# Substitutions in an antibody Fv directed at a putative phage head-tail adaptor

The surface covered by this antibody Fv consisted mostly of β-strands, with a few adjoining loops, on a putative phage head-tail adaptor from Peptostreptococcaceae. Exposed aliphatic and aromatic side chains lay there among residues of both charges. All structures and effects described here came from computation, and none was measured experimentally.

Target sequence, possibly a single domain of the protein: MKFNKNNGEELNSGLLYFGSKKTKRDDKRQVTGNEFLPLGRLKYKVKSFKYEDFTSYFGIETRVDIKVKTYRAKNIEKSLLIKIDNDYFDIIHIDHDMSGMYMYLYLQKRSGLDD

Starting Fv: VH: QVQLVQSGAEVKKPGASVKVSCKGSGYTFISHFMHWVRQAPGQRLEWIGEIYPKLGLTKYNQKFKGRVTLTVDISASTAYMELSSLRSEDTAVYYCARLNYETGYDPLDIWGQGTLVTVSS VL: DVVMTQSPLSLPVTPGEPASISCRSSQSVVSFFGYNQLNWYLQKPGQSPQLLIYGASNRASGVPDRFSGSGSGTDFTLKISRVEAEDVGVYYCMQSLQLPLTFGQGTKVEIK

Binder residues are labelled HC (heavy chain) or LC (light chain) and numbered sequentially along each chain. In the starting model, the HC loops covered target Tyr17 and the strand from Pro38 to Arg41. LC CDR1 met the target's Asp85–Asn86 loop and a hydrophobic patch including Val46 and Ile66, while LC CDR3 rested on target Gly14 and Leu15. Each mutant was built from and compared with the incumbent, the best design up to that point.

## HC p.Asp106Leu

HC p.Asp106Leu, in CDR3, was predicted to weaken binding greatly. The aspartate had lain against target Tyr17, hydrogen-bonded to it and formed a salt bridge with target Arg41. Leucine can make neither polar interaction, which probably explained the loss, although the mutant could not be placed reliably on the target.

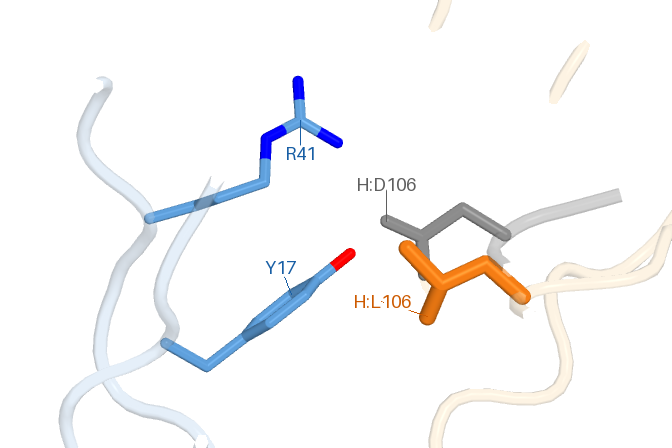
HC p.Asp106Leu beside target Tyr17 and Arg41, with the old side chain in gray, the new one in orange and target residues in blue. Each close-up shows one of several predicted models, with close polar atoms joined by dashes; the text counts only contacts that most of the models share.

## HC p.Ser31Arg

The predicted effect of HC p.Ser31Arg, in CDR1, was strongly positive. Serine had only grazed target Leu37 and Pro38, whereas arginine packed against Leu37 and reached target Glu35 to form a salt bridge. These gains apparently outweighed the nearby positive charge of target Lys22. This mutant became the incumbent.

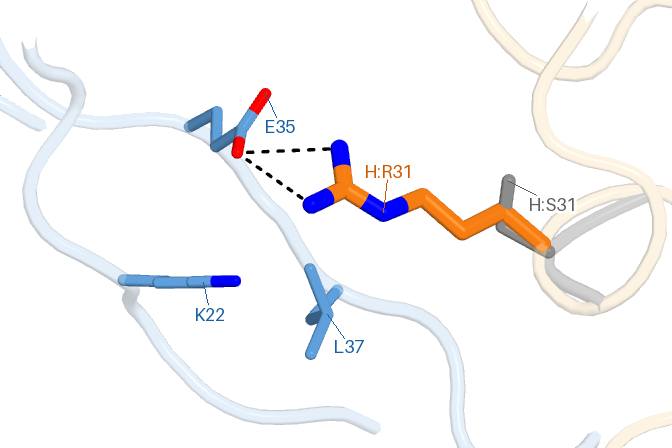
HC p.Ser31Arg with target Lys22, Glu35 and Leu37.

## HC p.Glu102Asp and LC p.Gln37Val

The mutant combining HC p.Glu102Asp in CDR3 with LC p.Gln37Val in CDR1 was expected to be a weaker binder and was set aside. Either acid at HC 102 made only marginal contact, glutamate with target Asn86 and aspartate with Lys83 as well. Valine at LC 37 lost the glutamine's hydrogen bond to target Asp85 and found no lasting replacement. That seemed the likelier cause, but the substitutions were not tested separately.

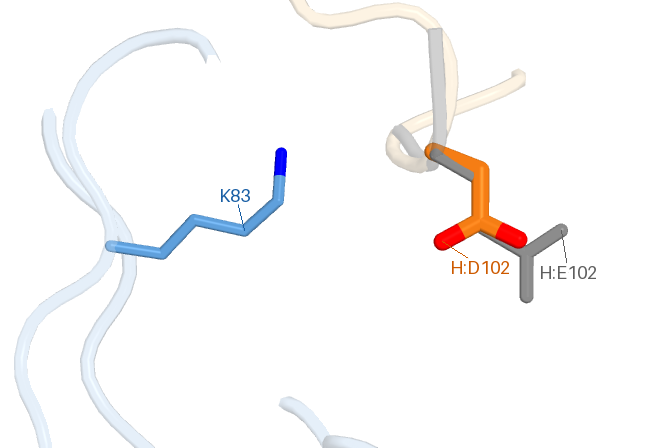
HC p.Glu102Asp with target Lys83.

## HC p.Leu99Phe and LC p.Ser96Gly

Together, the CDR3 substitutions HC p.Leu99Phe and LC p.Ser96Gly were predicted to weaken binding substantially. Phenylalanine packed against target Tyr17 and Arg41, which leucine had merely brushed. Glycine lightly touched target Leu15, where serine had no persistent contact, and the HC Gly104 backbone gained a hydrogen bond to target Asn86. These added contacts did not explain the result, and neither substitution was kept.

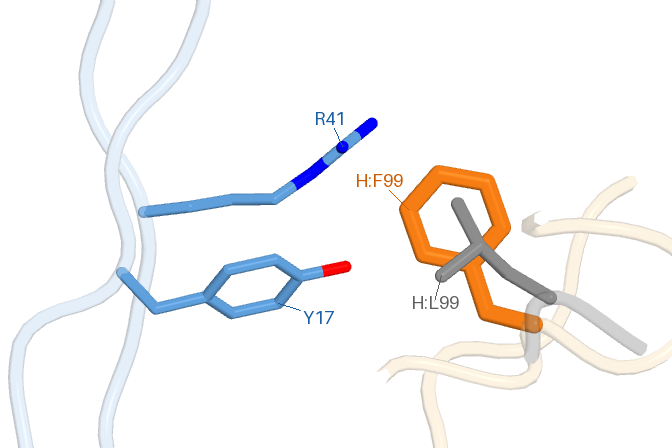
HC p.Leu99Phe with target Tyr17 and Arg41.

## LC p.Phe32Met

LC p.Phe32Met, in CDR1, left predicted binding essentially unchanged. Methionine covered target Val46 and Ile66 as phenylalanine had, although neighbouring LC Phe33 lost its contact with Ile66. The patch appeared to accept a flexible hydrophobic chain about as readily as a ring. The incumbent was retained.

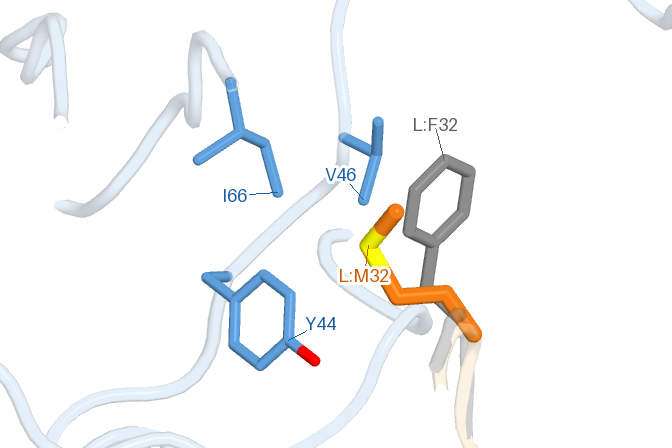
LC p.Phe32Met with target Tyr44, Val46 and Ile66.

## HC p.Asp106Gln

HC p.Asp106Gln had a strongly negative predicted effect. No dependable binding mode emerged, so the glutamine's contacts could not be assigned. An amide could in principle hydrogen-bond to target Tyr17, but glutamine is longer than aspartate and has no charge to pair with target Arg41. Polarity alone therefore seemed insufficient.

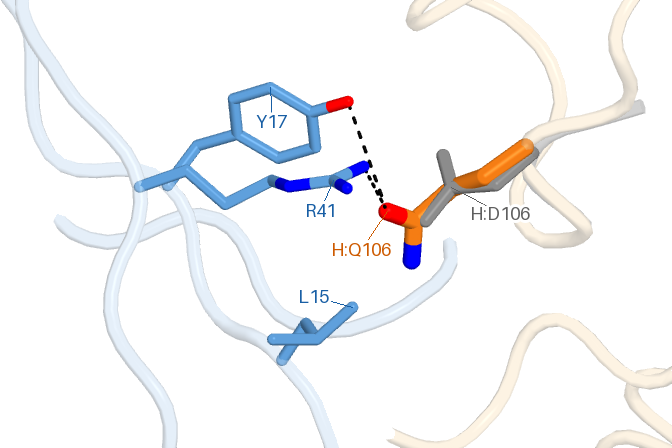
HC p.Asp106Gln with target Leu15, Tyr17 and Arg41.

## LC p.Ser31Asp

With LC p.Ser31Asp in CDR1, the Fv was expected to be a much weaker binder. Serine had hydrogen-bonded to target Asp85, so the substitution would have brought two carboxylates together. Repulsion was a plausible explanation, though the mutant's position on the target remained uncertain.

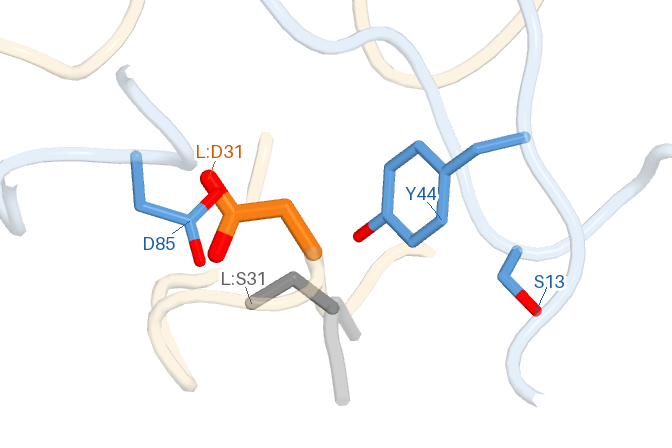
LC p.Ser31Asp superimposed on the incumbent's pose, with target Ser13, Tyr44 and Asp85.

## LC p.Leu99Thr

LC p.Leu99Thr, in CDR3, was predicted to weaken binding and was not retained. Leucine had rested against target Leu15, whereas threonine gave up that contact and made a backbone hydrogen bond to target Lys43. The new bond apparently did not compensate for the lost hydrophobic packing.

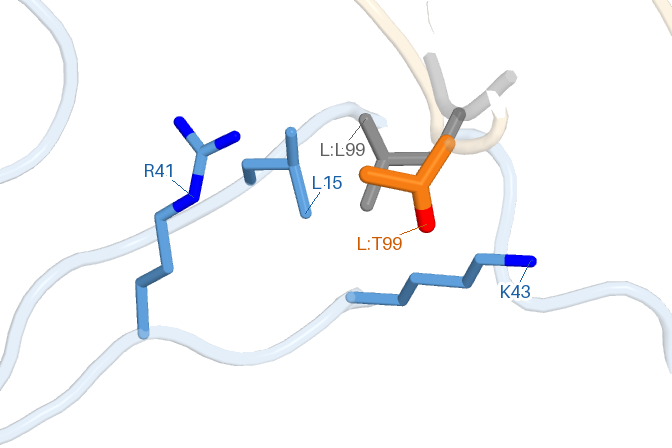
LC p.Leu99Thr with target Leu15, Arg41 and Lys43.

## LC p.Ser31Thr and LC p.Gln37Lys

The CDR1 pair LC p.Ser31Thr and LC p.Gln37Lys was predicted to strengthen binding. Both original residues had hydrogen-bonded to target Asp85. Threonine preserved its bond and, with an extra methyl group, also packed against that aspartate, while lysine formed a salt bridge to it. Both changes suited an acidic loop residue, but their contributions could not be separated. The pair joined HC Arg31 in the new incumbent.

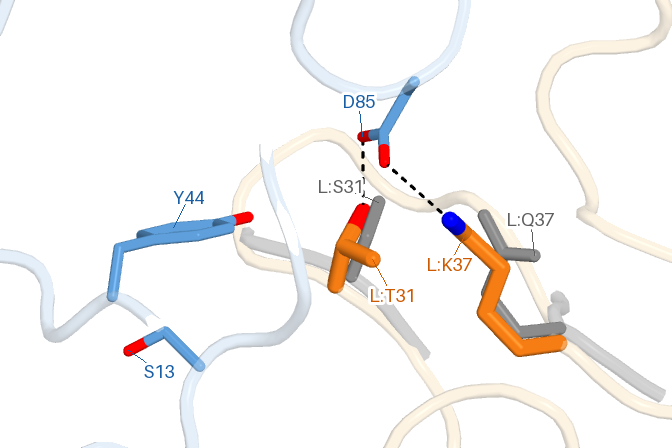
LC p.Ser31Thr and LC p.Gln37Lys with target Ser13, Tyr44 and Asp85.

## HC p.Tyr101Phe

The predicted effect of HC p.Tyr101Phe, in CDR3, was about neutral. Phenylalanine maintained the packing against target Tyr17 and Pro38 and the backbone hydrogen bond to target Lys83, and it also lay against Lys83. The hydroxyl thus seemed dispensable, though the incumbent kept its tyrosine.

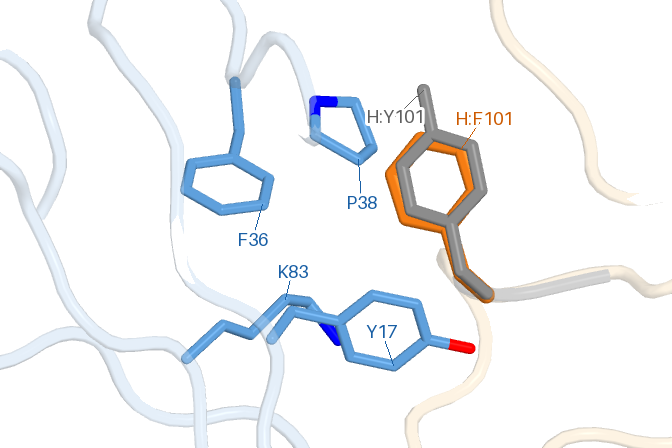
HC p.Tyr101Phe with target Tyr17, Phe36, Pro38 and Lys83.

## HC p.Asp106Ser

The HC p.Asp106Ser mutant was expected to be a far weaker binder. Like the leucine and glutamine mutants, it gave no trustworthy model of the complex. Hydrophobic, amide and small hydroxyl side chains had all fared similarly, suggesting that the site between target Tyr17 and Arg41 depended on the carboxylate.

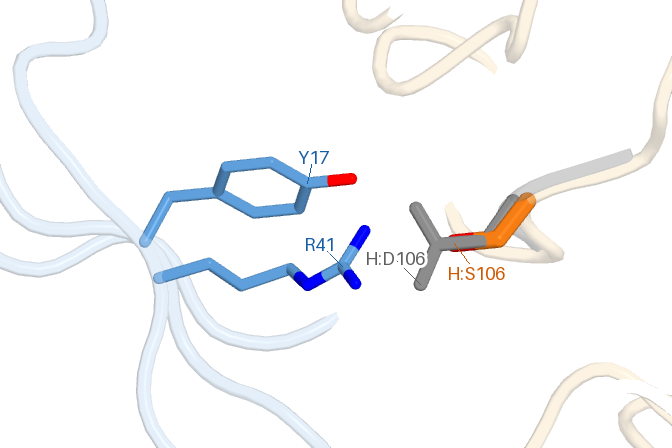
HC p.Asp106Ser with target Tyr17 and Arg41.

## LC p.Tyr35Leu

LC p.Tyr35Leu, in CDR1, was predicted to weaken binding markedly. Tyrosine had spanned target Asp85 and Asn86, but leucine reached only Asp85. A broad ring with a polar tip probably covered this polar loop better than a shorter, branched hydrocarbon.

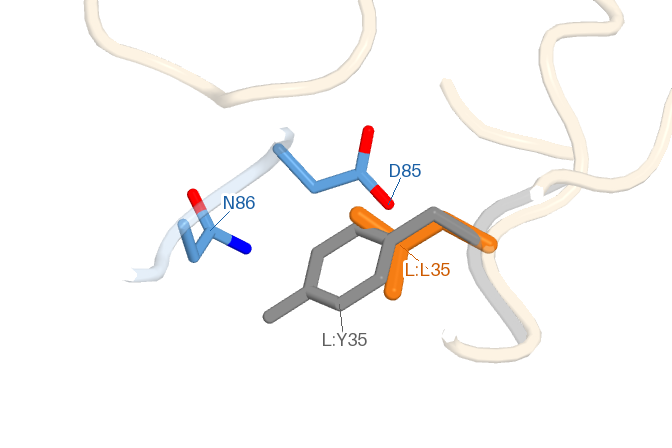
LC p.Tyr35Leu with target Asp85 and Asn86.

## LC p.Gln98Phe

For LC p.Gln98Phe, in CDR3, the predicted effect was negative. Both side chains packed against target Asn12, and HC Leu55 gained contact with target Leu39, so the contacts offered no clear cause. A nonpolar ring may simply have been a poorer neighbour for asparagine than an amide was.

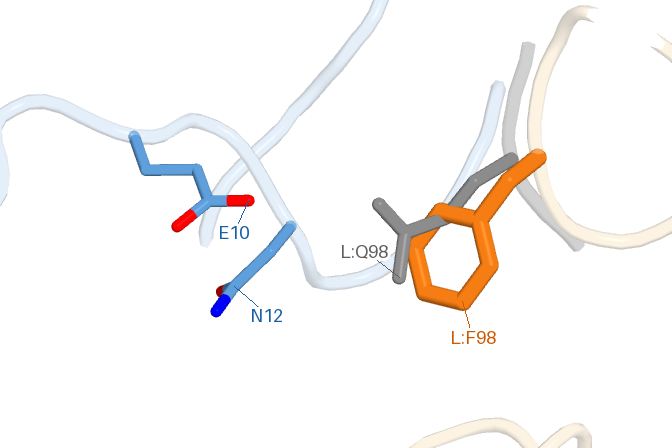
LC p.Gln98Phe with target Glu10 and Asn12.

## LC p.Lys37Arg

LC p.Lys37Arg was expected to give a much weaker binder, and lysine was kept. Either residue formed a salt bridge with target Asp85, leaving the difference unexplained by contacts. The bulkier guanidinium group may have fitted poorly where LC Thr31 and LC Tyr35 also converged on that aspartate.

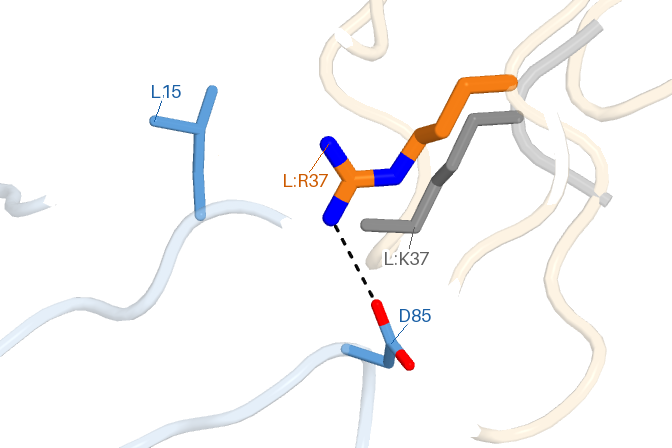
LC p.Lys37Arg with target Leu15 and Asp85.

## HC p.Leu99Tyr

HC p.Leu99Tyr was predicted to weaken binding. Where leucine had made only light contact, tyrosine packed against target Arg41 and hydrogen-bonded to it. Elsewhere, HC Lys54 shifted from target Leu39 to Leu37, and HC Leu55 and HC Tyr101 gained packing against target Leu39 and Lys83, respectively. However, packing was lost between HC Phe33 and target Gly40, and between HC Asp106 and target Tyr17. An aromatic ring here may have crowded its neighbours, an interpretation also compatible with the double mutant carrying phenylalanine.

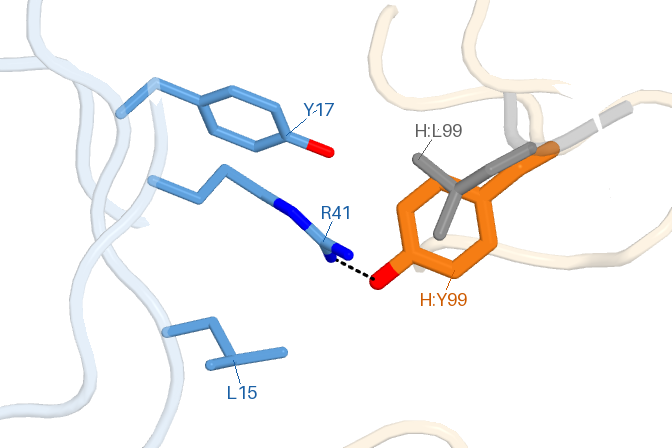
HC p.Leu99Tyr with target Leu15, Tyr17 and Arg41.

## HC p.Tyr52Ala

With HC p.Tyr52Ala in CDR2, the Fv was expected to be a stronger binder. Tyrosine had packed against target Pro38 and Leu39 and hydrogen-bonded to the Pro38 backbone, whereas alanine only skimmed target Leu39 and Gly40. HC Phe33 now took up contact with target Pro38 and Leu39, and HC Ile30 replaced HC Arg31 against target Leu37. Removing the ring may have let neighbouring residues settle more closely on the strand. This mutant became the incumbent.

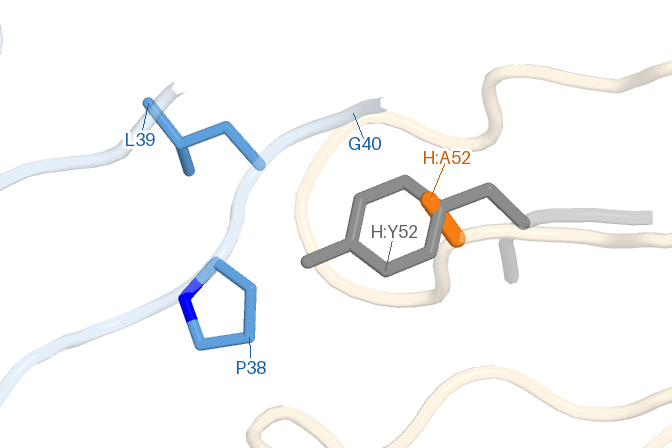
HC p.Tyr52Ala with target Pro38, Leu39 and Gly40.

## HC p.Arg31Ile and HC p.Gly104Arg

Combining HC p.Arg31Ile in CDR1 with HC p.Gly104Arg in CDR3 had a negative predicted effect. Isoleucine packed against target Pro38 but forfeited the salt bridge and packing with target Glu35. The new arginine lay against target Asp85 and Asn86, which glycine had scarcely reached. Meanwhile, LC Tyr35 lost its packing against target Asn86, as did HC Phe33 against target Leu39. The missing salt bridge, crowding at the loop or both could have been responsible.

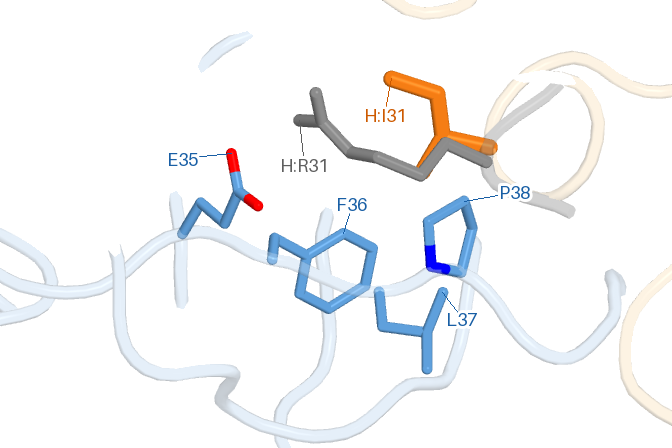
HC p.Arg31Ile with target Glu35, Phe36, Leu37 and Pro38.

## HC p.Ser31Arg and p.Tyr52Ala with LC p.Ser31Thr and p.Gln37Lys

The best design carried these four substitutions. It was predicted to bind far more strongly than the starting Fv, and its interface was modelled with confidence.

Final Fv: VH: QVQLVQSGAEVKKPGASVKVSCKGSGYTFIRHFMHWVRQAPGQRLEWIGEIAPKLGLTKYNQKFKGRVTLTVDISASTAYMELSSLRSEDTAVYYCARLNYETGYDPLDIWGQGTLVTVSS VL: DVVMTQSPLSLPVTPGEPASISCRSSQSVVTFFGYNKLNWYLQKPGQSPQLLIYGASNRASGVPDRFSGSGSGTDFTLKISRVEAEDVGVYYCMQSLQLPLTFGQGTKVEIK

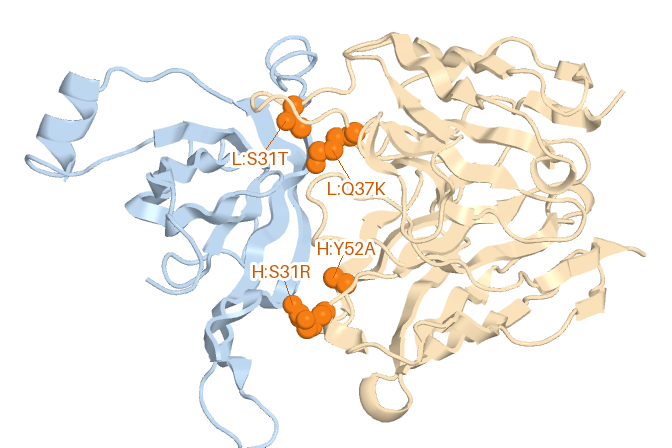
The final complex, with the target in pale blue, the binder in pale orange and side chains that differ from the start as orange spheres.

Overall, the predictions favored a binder that met the target's exposed charges with complementary side chains of suitable size. They favored aspartate at HC 106, bridging target Tyr17 and Arg41, and arginine at HC 31, reaching target Glu35. Around target Asp85, the preferred combination was threonine at LC 31 and lysine at LC 37, with tyrosine at LC 35 extending over target Asn86.

Hydrophobic packing supported these polar sites. Leucine was favored at LC 99 against target Leu15, while HC 101 tolerated tyrosine or phenylalanine and LC 32 tolerated phenylalanine or methionine. A small residue was preferred at HC 52, with HC Phe33 covering the target strand from Pro38 to Arg41.

The predictions argued against a neutral residue at HC 106, an acid at LC 31, leucine at LC 35, arginine at LC 37, and aromatic rings at HC 99 or LC 98. Neither extra contacts nor a conserved charge ensured stronger predicted binding, which also appeared to depend on how each side chain fitted among its neighbours.